Shaping a minibinder against carbon monoxide dehydrogenase

Our target was a bacterial carbon monoxide dehydrogenase, or possibly one domain of it. The site was a largely hydrophobic surface formed by strands, helices and their adjoining loops, with several charged residues alongside.

The target sequence: MGIRFEGDFTVTAPRDEVYAFLSDPQKFAPCLPTFQSLEMKDEHTAEVTVRVGVGKIRGNATIELRLKDEQPPTHAAYDGKGKVMGGAFNMETSFDLEDADGGGTVVKWVGDLNMFGKLVALAGGLIRPVAKKDIQKLVDALQAELSGPQASGAAG

The starting binder, 84 residues in four helices: DEREELKEVLELFAFFYVRLKRQAEDGDEEDLLERSKNALRKFFREEDDLDEIEEIIDELLEEEDEPVVREFLNIGKEVIEEEQ

In silico complex, binder last:
Amino acid sequence: MGIRFEGDFTVTAPRDEVYAFLSDPQKFAPCLPTFQSLEMKDEHTAEVTVRVGVGKIRGNATIELRLKDEQPPTHAAYDGKGKVMGGAFNMETSFDLEDADGGGTVVKWVGDLNMFGKLVALAGGLIRPVAKKDIQKLVDALQAELSGPQASGAAG
Amino acid sequence: DEREELKEVLELFAFFYVRLKRQAEDGDEEDLLERSKNALRKFFREEDDLDEIEEIIDELLEEEDEPVVREFLNIGKEVIEEEQ
């Protein structure tokens, strides 16, 4: 069962800085909601763990991300293979960077989530709205990291 | 093995329900309930042994203190009764 997400956002950092941030799991993974840990497997592969627990229910999702299709400073992609509580999923994501008017960067991104087995029953009604909210939280965190100094708070 | 997978899928349903319930505002709760019931109906209709699923739900209810998780688990029991 496949679910597609896409969007765009603008940051104040230049393209090369945005590319370096998004192509490095050590930098972007802490921006993930419920981020637990990251382990680099090699220069292009990371294992990311996020929590999926509530109440007495304990669980993790673990995702092995592999950076691919690198075209610095404008494009890169990730293959993701993961598992979560009784199920397996794959992810494919990519981003494209354009200069914004006035010196920032427009980030255009796409992601495809494929779920298998018993997880398919969850797909259309429950997963999309949770994912939409978490994606917005991720975007907000990325904008905070990649949009320049605070307008009036630089004295701090 | 199969039972453990069923239990974990139910737990994941509960996780998504709680996340959506905490995000729900201004009357979204009735829509969430109906969407949750529909997802559970789809899941249960693909399963052979609803009595086993009900046993798993009862086991989870014995351990769980979180009201919203318990709410979800009871919705699951209601849907099982409707499907039998």
């Amino acid at each position: 069962m496949g679910i597609r997400f896409e969007g765009d956002f603008t940051v104040t950092a230049p393209r090369d800085e945005v590319y370096a941030f998004l192509s490095d799991p050590q930098k972007f993974a802490p921006c993930l909601p419920t981020f637990q840990s990251l382990e680099m497997k090699d220069e292009h592969t990371a294992e990311v763990t996020v929590r999926v627990g509530v109440g007495k229910i304990r669980g993790n999702a673990t995702i092995e991300l592999r950076l691919k299709d690198e075209q610095p400073p404008t494009h890169a992609a990730y293959d993701g293979k993961g598992k979560v509580m009784g199920g397996a999923f794959n992810m494919e994501t990519s981003f494209d960077l354009e200069d914004a008017d006035g010196g920032g960067t427009v980030v255009k991104w796409v992601g495809d989530l494929n779920m298998f087995g018993k997880l398919v029953a969850l797909a259309g009604g429950l997963i999309r709205p949770v994912a939409k909210k978490d994606i917005q939280k991720l975007v907000d965190a990325l904008q905070a990291e990649l949009s320049g100094p605070q307008a009036s708070g630089a004295a701090g | 093995d199969e039972r453990e997978e069923l239990k974990e899928v139910l737990e994941l349903f509960a996780f998504f329900y709680v996340r959506l319930k905490r995000q729900a505002e201004d009357g979204d709760e009735e829509d969430l309930l109906e969407r949750s019931k529909n997802a559970l109906r789809k899941f249960f209709r693909e399963e052979d042994d609803l009595d086993e699923i009900e046993e798993i739900i009862d086991e989870l209810l014995e351990e769980e203190d979180e009201p919203v998780v318990r709410e979800f688990l009871n919705i699951g029991k209601e849907v099982i009764e409707e499907e039998q």

Every structure and every effect on binding described here was predicted by computation rather than measured.

The binder's first helix supplied most of the interface, lying against target V52, V54, I57, V84 and M85 as well as L122, L126 and V130. Binder R19, E47 and D65 formed salt bridges with target D134, K118 and K56, respectively. Each step began from the best design so far, which we'll call the parent.

Step 1 was V18->I, at a valine in the first helix that rested on target V54. The variant was predicted to bind worse and was set aside. Isoleucine met the same partner, while binder E64 lost its contact with target G55. The extra methyl group may have nudged the neighbouring interface out of place.

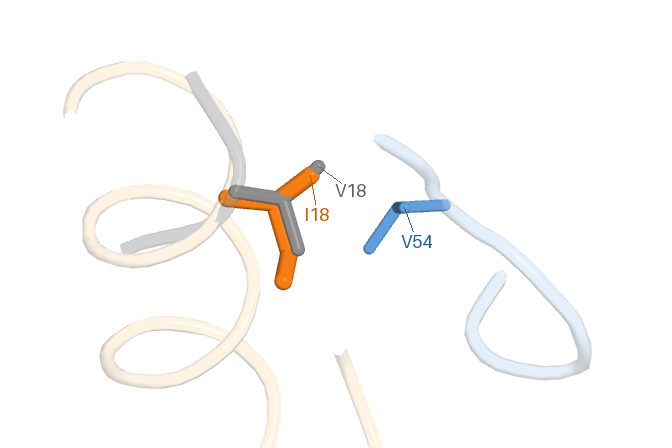
V18->I beside target V54, with the old side chain in gray, the new one in orange and the target in blue. Dashes in these pictures mark polar contacts in a single prediction; the text counts only contacts that most of the models share.

Step 2, F16->L, changed a ring in the first helix that sat among target L122, L126, I127 and V130. The modelled interaction got much stronger, and this design became the parent. Leucine kept all those partners except I127, while binder F13 drew away from target A121, and binder A39 from target L126. Those losses don't explain the gain, but perhaps a smaller aliphatic side chain settled more comfortably than a rigid ring.

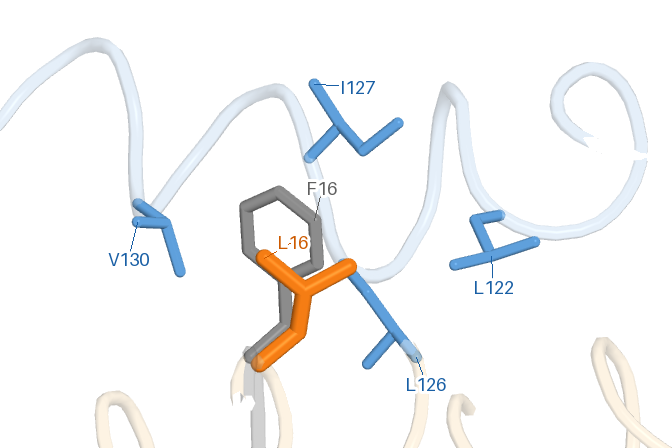
F16->L among target L122, L126, I127 and V130.

In step 3, E11->W replaced a glutamate in the first helix that lay against target I57. This was predicted to be very harmful. Tryptophan reached target M85 as well as I57, but binder V9 lost touch with target G86. The bulky indole may have been hard to accommodate, or the glutamate's charge may have been useful.

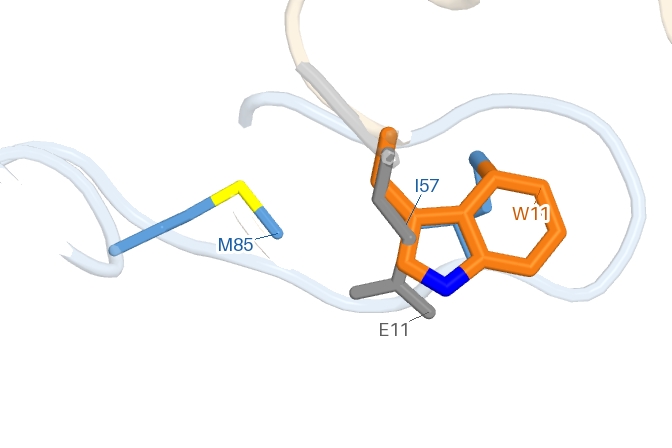
E11->W with target I57 and M85.

Step 4 was F13->R, where the binder's phenylalanine leaned on target L122 and L126. It was predicted to diminish binding sharply. Arginine kept only L122, and binder L6, V9 and K42 lost contacts, although binder Q23 gained a hydrogen bond to the backbone of target P129. A charged group was probably a poor substitute for a ring against these leucines.

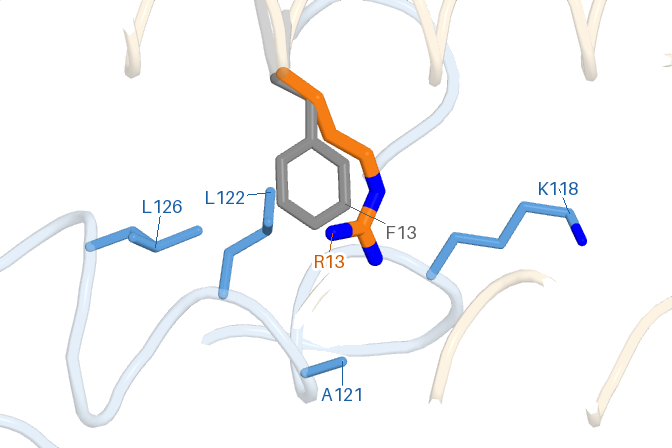
F13->R with target K118, A121, L122 and L126.

Step 5 took us to the second helix with K42->S, at a lysine touching target A121. The substitution was predicted to be harmless, but with no gain the parent stayed. Serine only grazed A121, which suggested that this contact had contributed little.

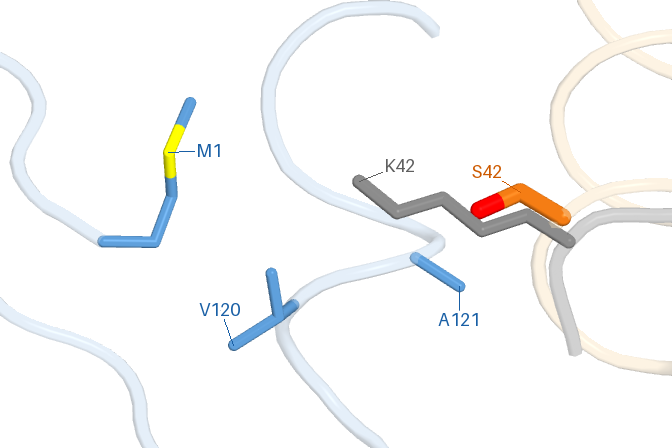
K42->S near target M1, V120 and A121.

Back in the first helix, step 6 made V9->A, where the valine contacted target G86 and K118. The modelled interaction got weaker. Alanine held on to K118 but no longer reached G86, so the valine's branches had probably been filling useful space.

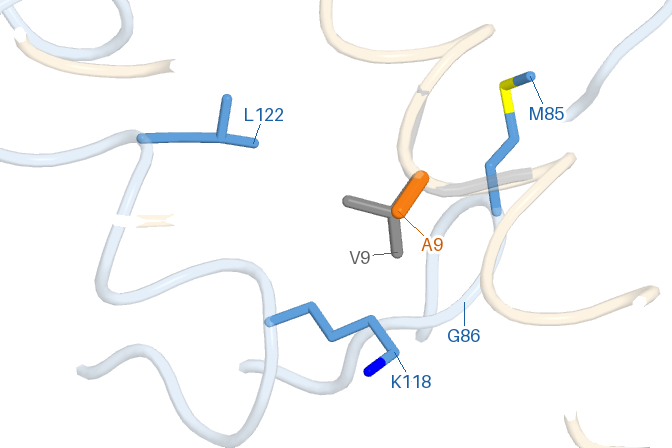
V9->A with target M85, G86, K118 and L122.

Step 7 repeated V18->I, now on the parent carrying L16, with the valine still against target V54. This time the design was predicted to bind far worse. Isoleucine again touched only V54. Binder A39 regained target L126, while binder V9 lost target G86. Taken with step 1, this suggested little room for extra bulk at binder position 18.

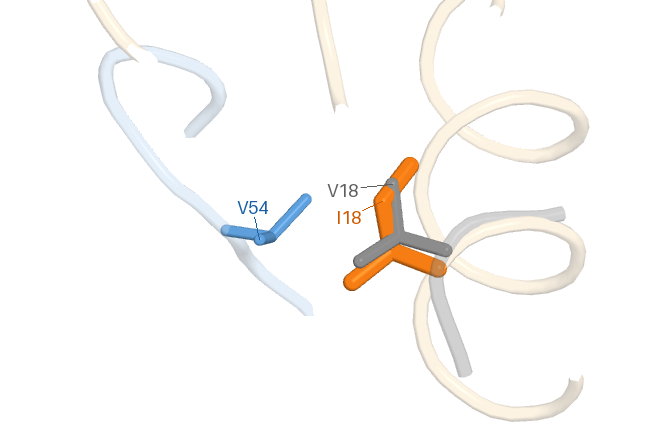
V18->I next to target V54.

In step 8, E11->I returned to the binder glutamate beside target I57. It was predicted to diminish binding, though less than tryptophan had. Once more, contact with target M85 was gained and binder V9 parted from target G86. Two quite different hydrophobic residues had now fallen short, hinting that the position preferred a polar or charged one.

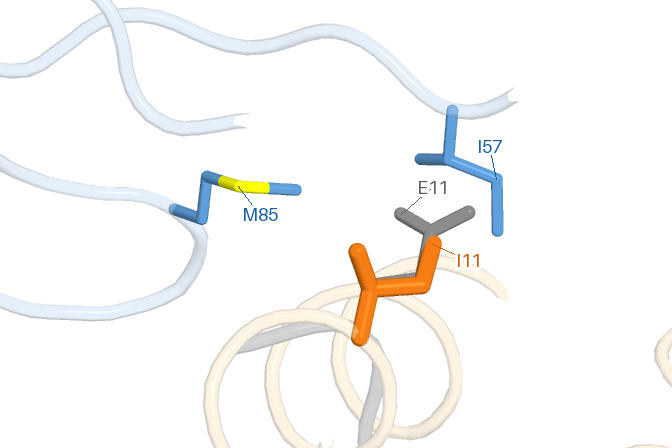
E11->I with target I57 and M85.

Step 9 combined L12->W, L20->N and A39->F. In the first helix, L12 lay on target V84, M85 and L122, and L20 on target L126, P129 and V130. In the second, A39 just brushed target A121 and L126. The combination was predicted to be harmful. Tryptophan shifted to target V52 and V84, asparagine hydrogen-bonded to the L126 backbone but gave up V130, and phenylalanine pressed on L122 and L126. Binder E8 lost its hydrogen bond to target G86, and binder L6 and V9 lost contacts too. Added bulk or reduced hydrophobic cover could have been responsible, and no single substitution could be blamed.

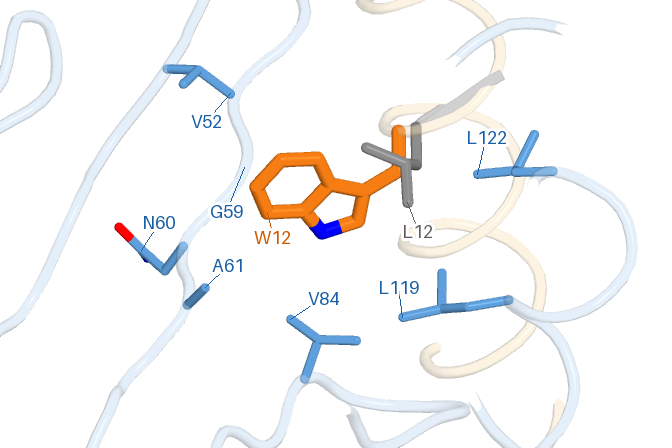
L12->W with surrounding target residues, including V52, V84, L119 and L122.

Step 10 brought together R19->K, A39->T and E47->D. Binder R19 touched target V130 and paired with D134, close to the like charge of K137. Binder A39 skimmed target A121 and L126, and binder E47, in a loop, paired with target K118. The result was predicted to bind worse. Lysine preserved the arginine's contacts and threonine reached target L122, but aspartate made no lasting contact. The shorter acid's loss of the salt bridge was a plausible cause, though it was never tested alone.

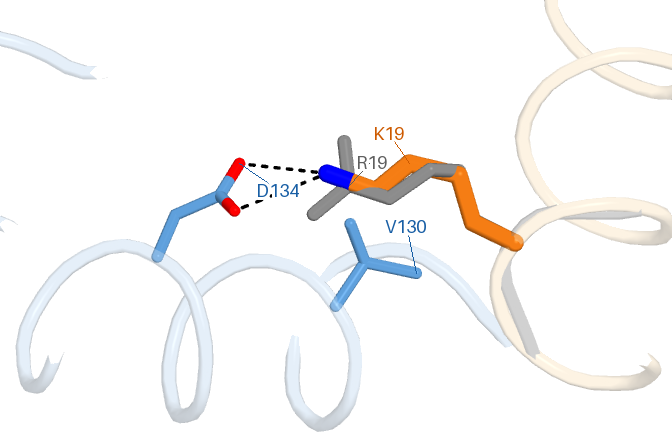
R19->K with target V130 and D134.

Step 11 made three substitutions along the first helix: E8->Q, F15->Y and Q23->M. The glutamate had touched target M85 and hydrogen-bonded to the G86 backbone, the phenylalanine had covered target V52, G53 and V54, and the glutamine had rested on target K133. Together they were predicted to boost binding, and all three passed into the new parent. Each kept its predecessor's contacts, and binder Q8 also settled against target G86. Elsewhere, binder A39 met target L126 and binder V69 met target I57, while binder V9 and R35 lost some packing. The fit may have been subtly refined, but the credit belonged to the set.

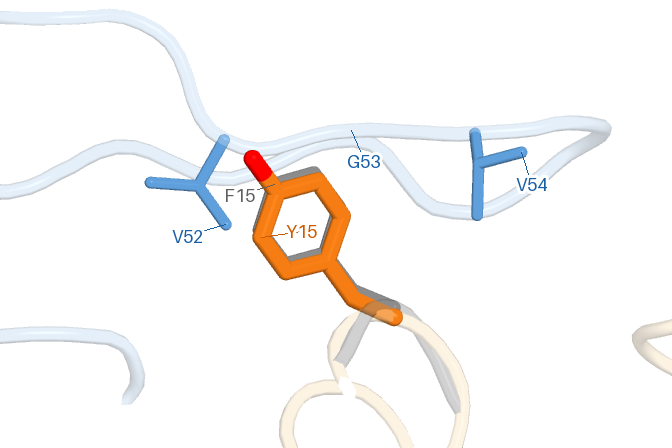
F15->Y against target V52, G53 and V54.

Step 12 tried L12->F, E54->L and E81->K. Binder L12 still lay on target V84, M85 and L122, whereas the glutamates, in the third and fourth helices, had no persistent target contact. Predicted binding was essentially unchanged, and the parent was retained. Phenylalanine added target V52 and L119, the other two stayed out of the interface, and binder D65 lost its salt bridge to target K56. The effects might have been individually small, or might have cancelled.

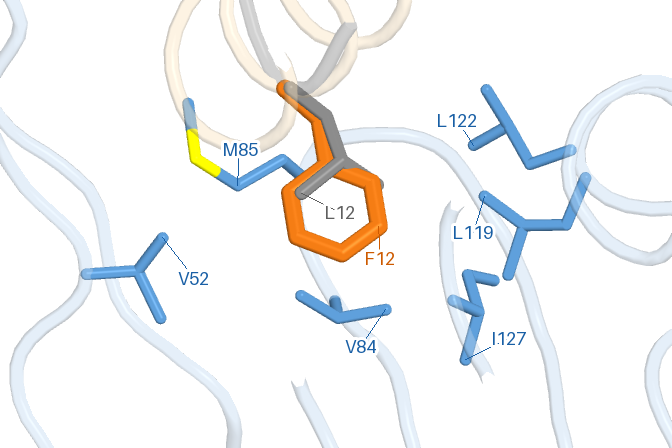
L12->F among target V52, V84, M85, L119, L122 and I127.

In step 13 came E5->D, Y15->N and L16->F, all in the first helix. The glutamate touched target G86 and K118, the tyrosine covered target V52 through V54, and the leucine met target L122, L126, V130 and, in this parent, I127. The modelled interaction got much weaker. Aspartate lost K118, and asparagine traded packing on G53 for a hydrogen bond to its backbone. Phenylalanine kept the leucine's partners, but binder F13 moved from target L126 to A121. Undoing step 2 probably contributed, and removing the ring at position 15 may have too.

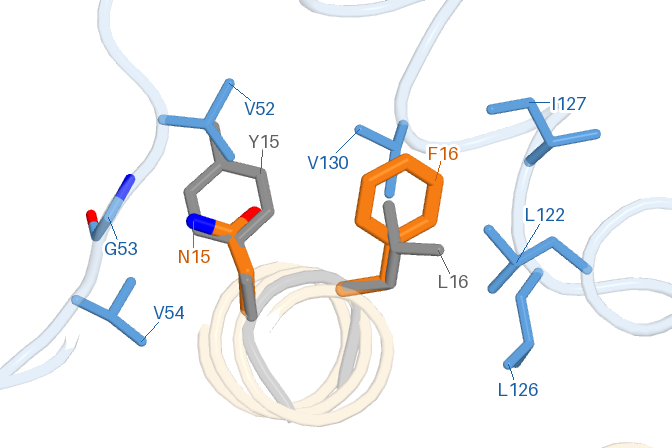
L16->F and Y15->N with target V52, G53, V54, L122, L126, I127 and V130.

Step 14 took L12->F alone, at the binder leucine facing target V84, M85 and L122. It was predicted to be harmless without being helpful, so leucine stayed. The ring again added target V52 and L119, and binder V9 regained target G86. Either side chain seemed to fill this hydrophobic patch adequately, and touching more residues brought no predicted advantage.

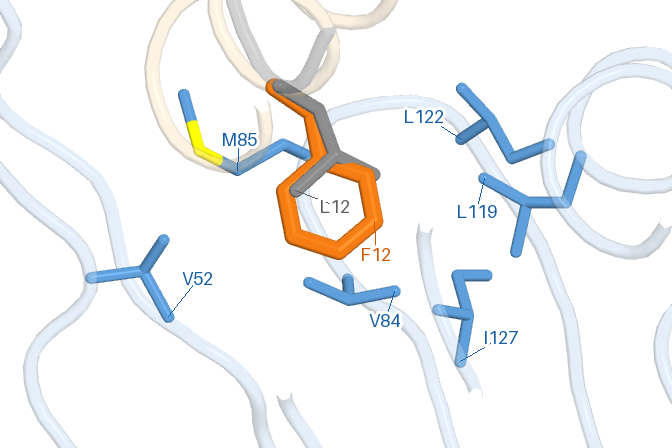
L12->F with target V52, V84, M85, L119, L122 and I127.

Step 15 was F43->L, at a ring in the second helix that leaned on target K118. The modelled interaction stayed about as strong, and the parent was kept. Leucine maintained that contact. Binder F13 and L16 lost target L126, while F13 picked up target A121 and binder R35 closed on target G125. An aromatic ring did not appear necessary at position 43.

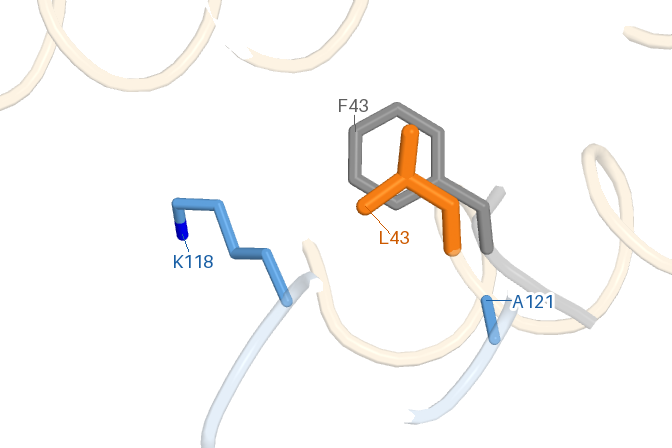
F43->L beside target K118 and A121.

Step 16 combined E5->M, R35->M and E47->N. Binder E5 touched target G86 and K118, binder R35 in the second helix hydrogen-bonded to the backbone of target G125, and binder E47 formed the salt bridge with target K118. These substitutions were predicted to diminish binding and were not kept. M5 retained only K118, M35 exchanged the hydrogen bond for packing on target G125, L126 and P129, and N47 hydrogen-bonded to K118. Removing two negative charges near that lysine may have cost more than the new packing returned, although the effects were not separated.

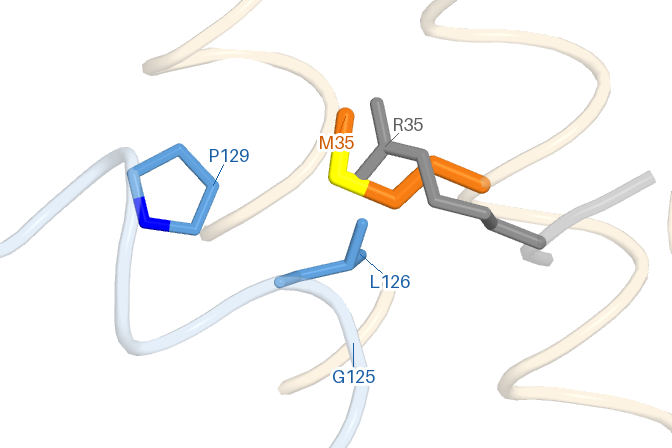
R35->M with target G125, L126 and P129.

The best design overall was therefore the one from step 11, carrying E8->Q, F15->Y, F16->L and Q23->M. It was predicted to bind far better than the starting design, and its interface was modelled with confidence.

Its sequence: DEREELKQVLELFAYLYVRLKRMAEDGDEEDLLERSKNALRKFFREEDDLDEIEEIIDELLEEEDEPVVREFLNIGKEVIEEEQ

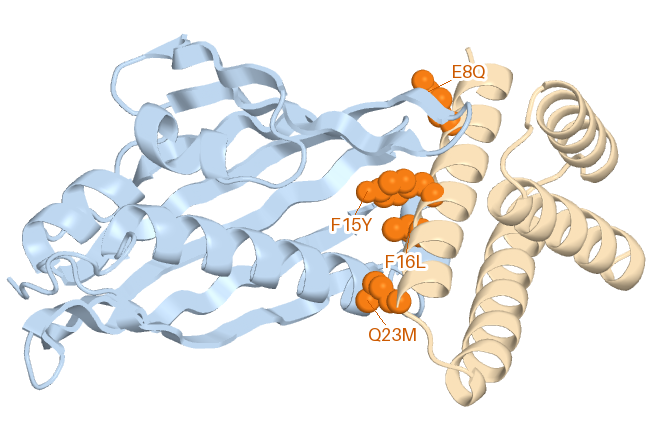
The final complex, with the target in pale blue, the binder in pale orange and the side chains that differ from the start as orange spheres.

So what did this target want from a binder? The predictions favored a first helix with a hydrophobic face of carefully matched size. The clearest preference was for leucine over phenylalanine at binder position 16, against target L122, L126 and V130. Around it they favored phenylalanine at 13, valine at 9 and 18, and either leucine or phenylalanine at 12. Binder Q8, Y15 and M23 were favored as a group, while support for L20 came only from a combined change.

Around that face, the favored design kept binder E11 beside target I57, binder R19 paired with target D134, and binder E5 and E47 near target K118, though only E11 was tested alone. Binder positions 42 and 43 tolerated smaller residues. The predictions argued against arginine at 13, hydrophobic replacements at 11, a larger side chain at 18 or a smaller one at 9, and, more tentatively, against giving up the salt bridge to target K118.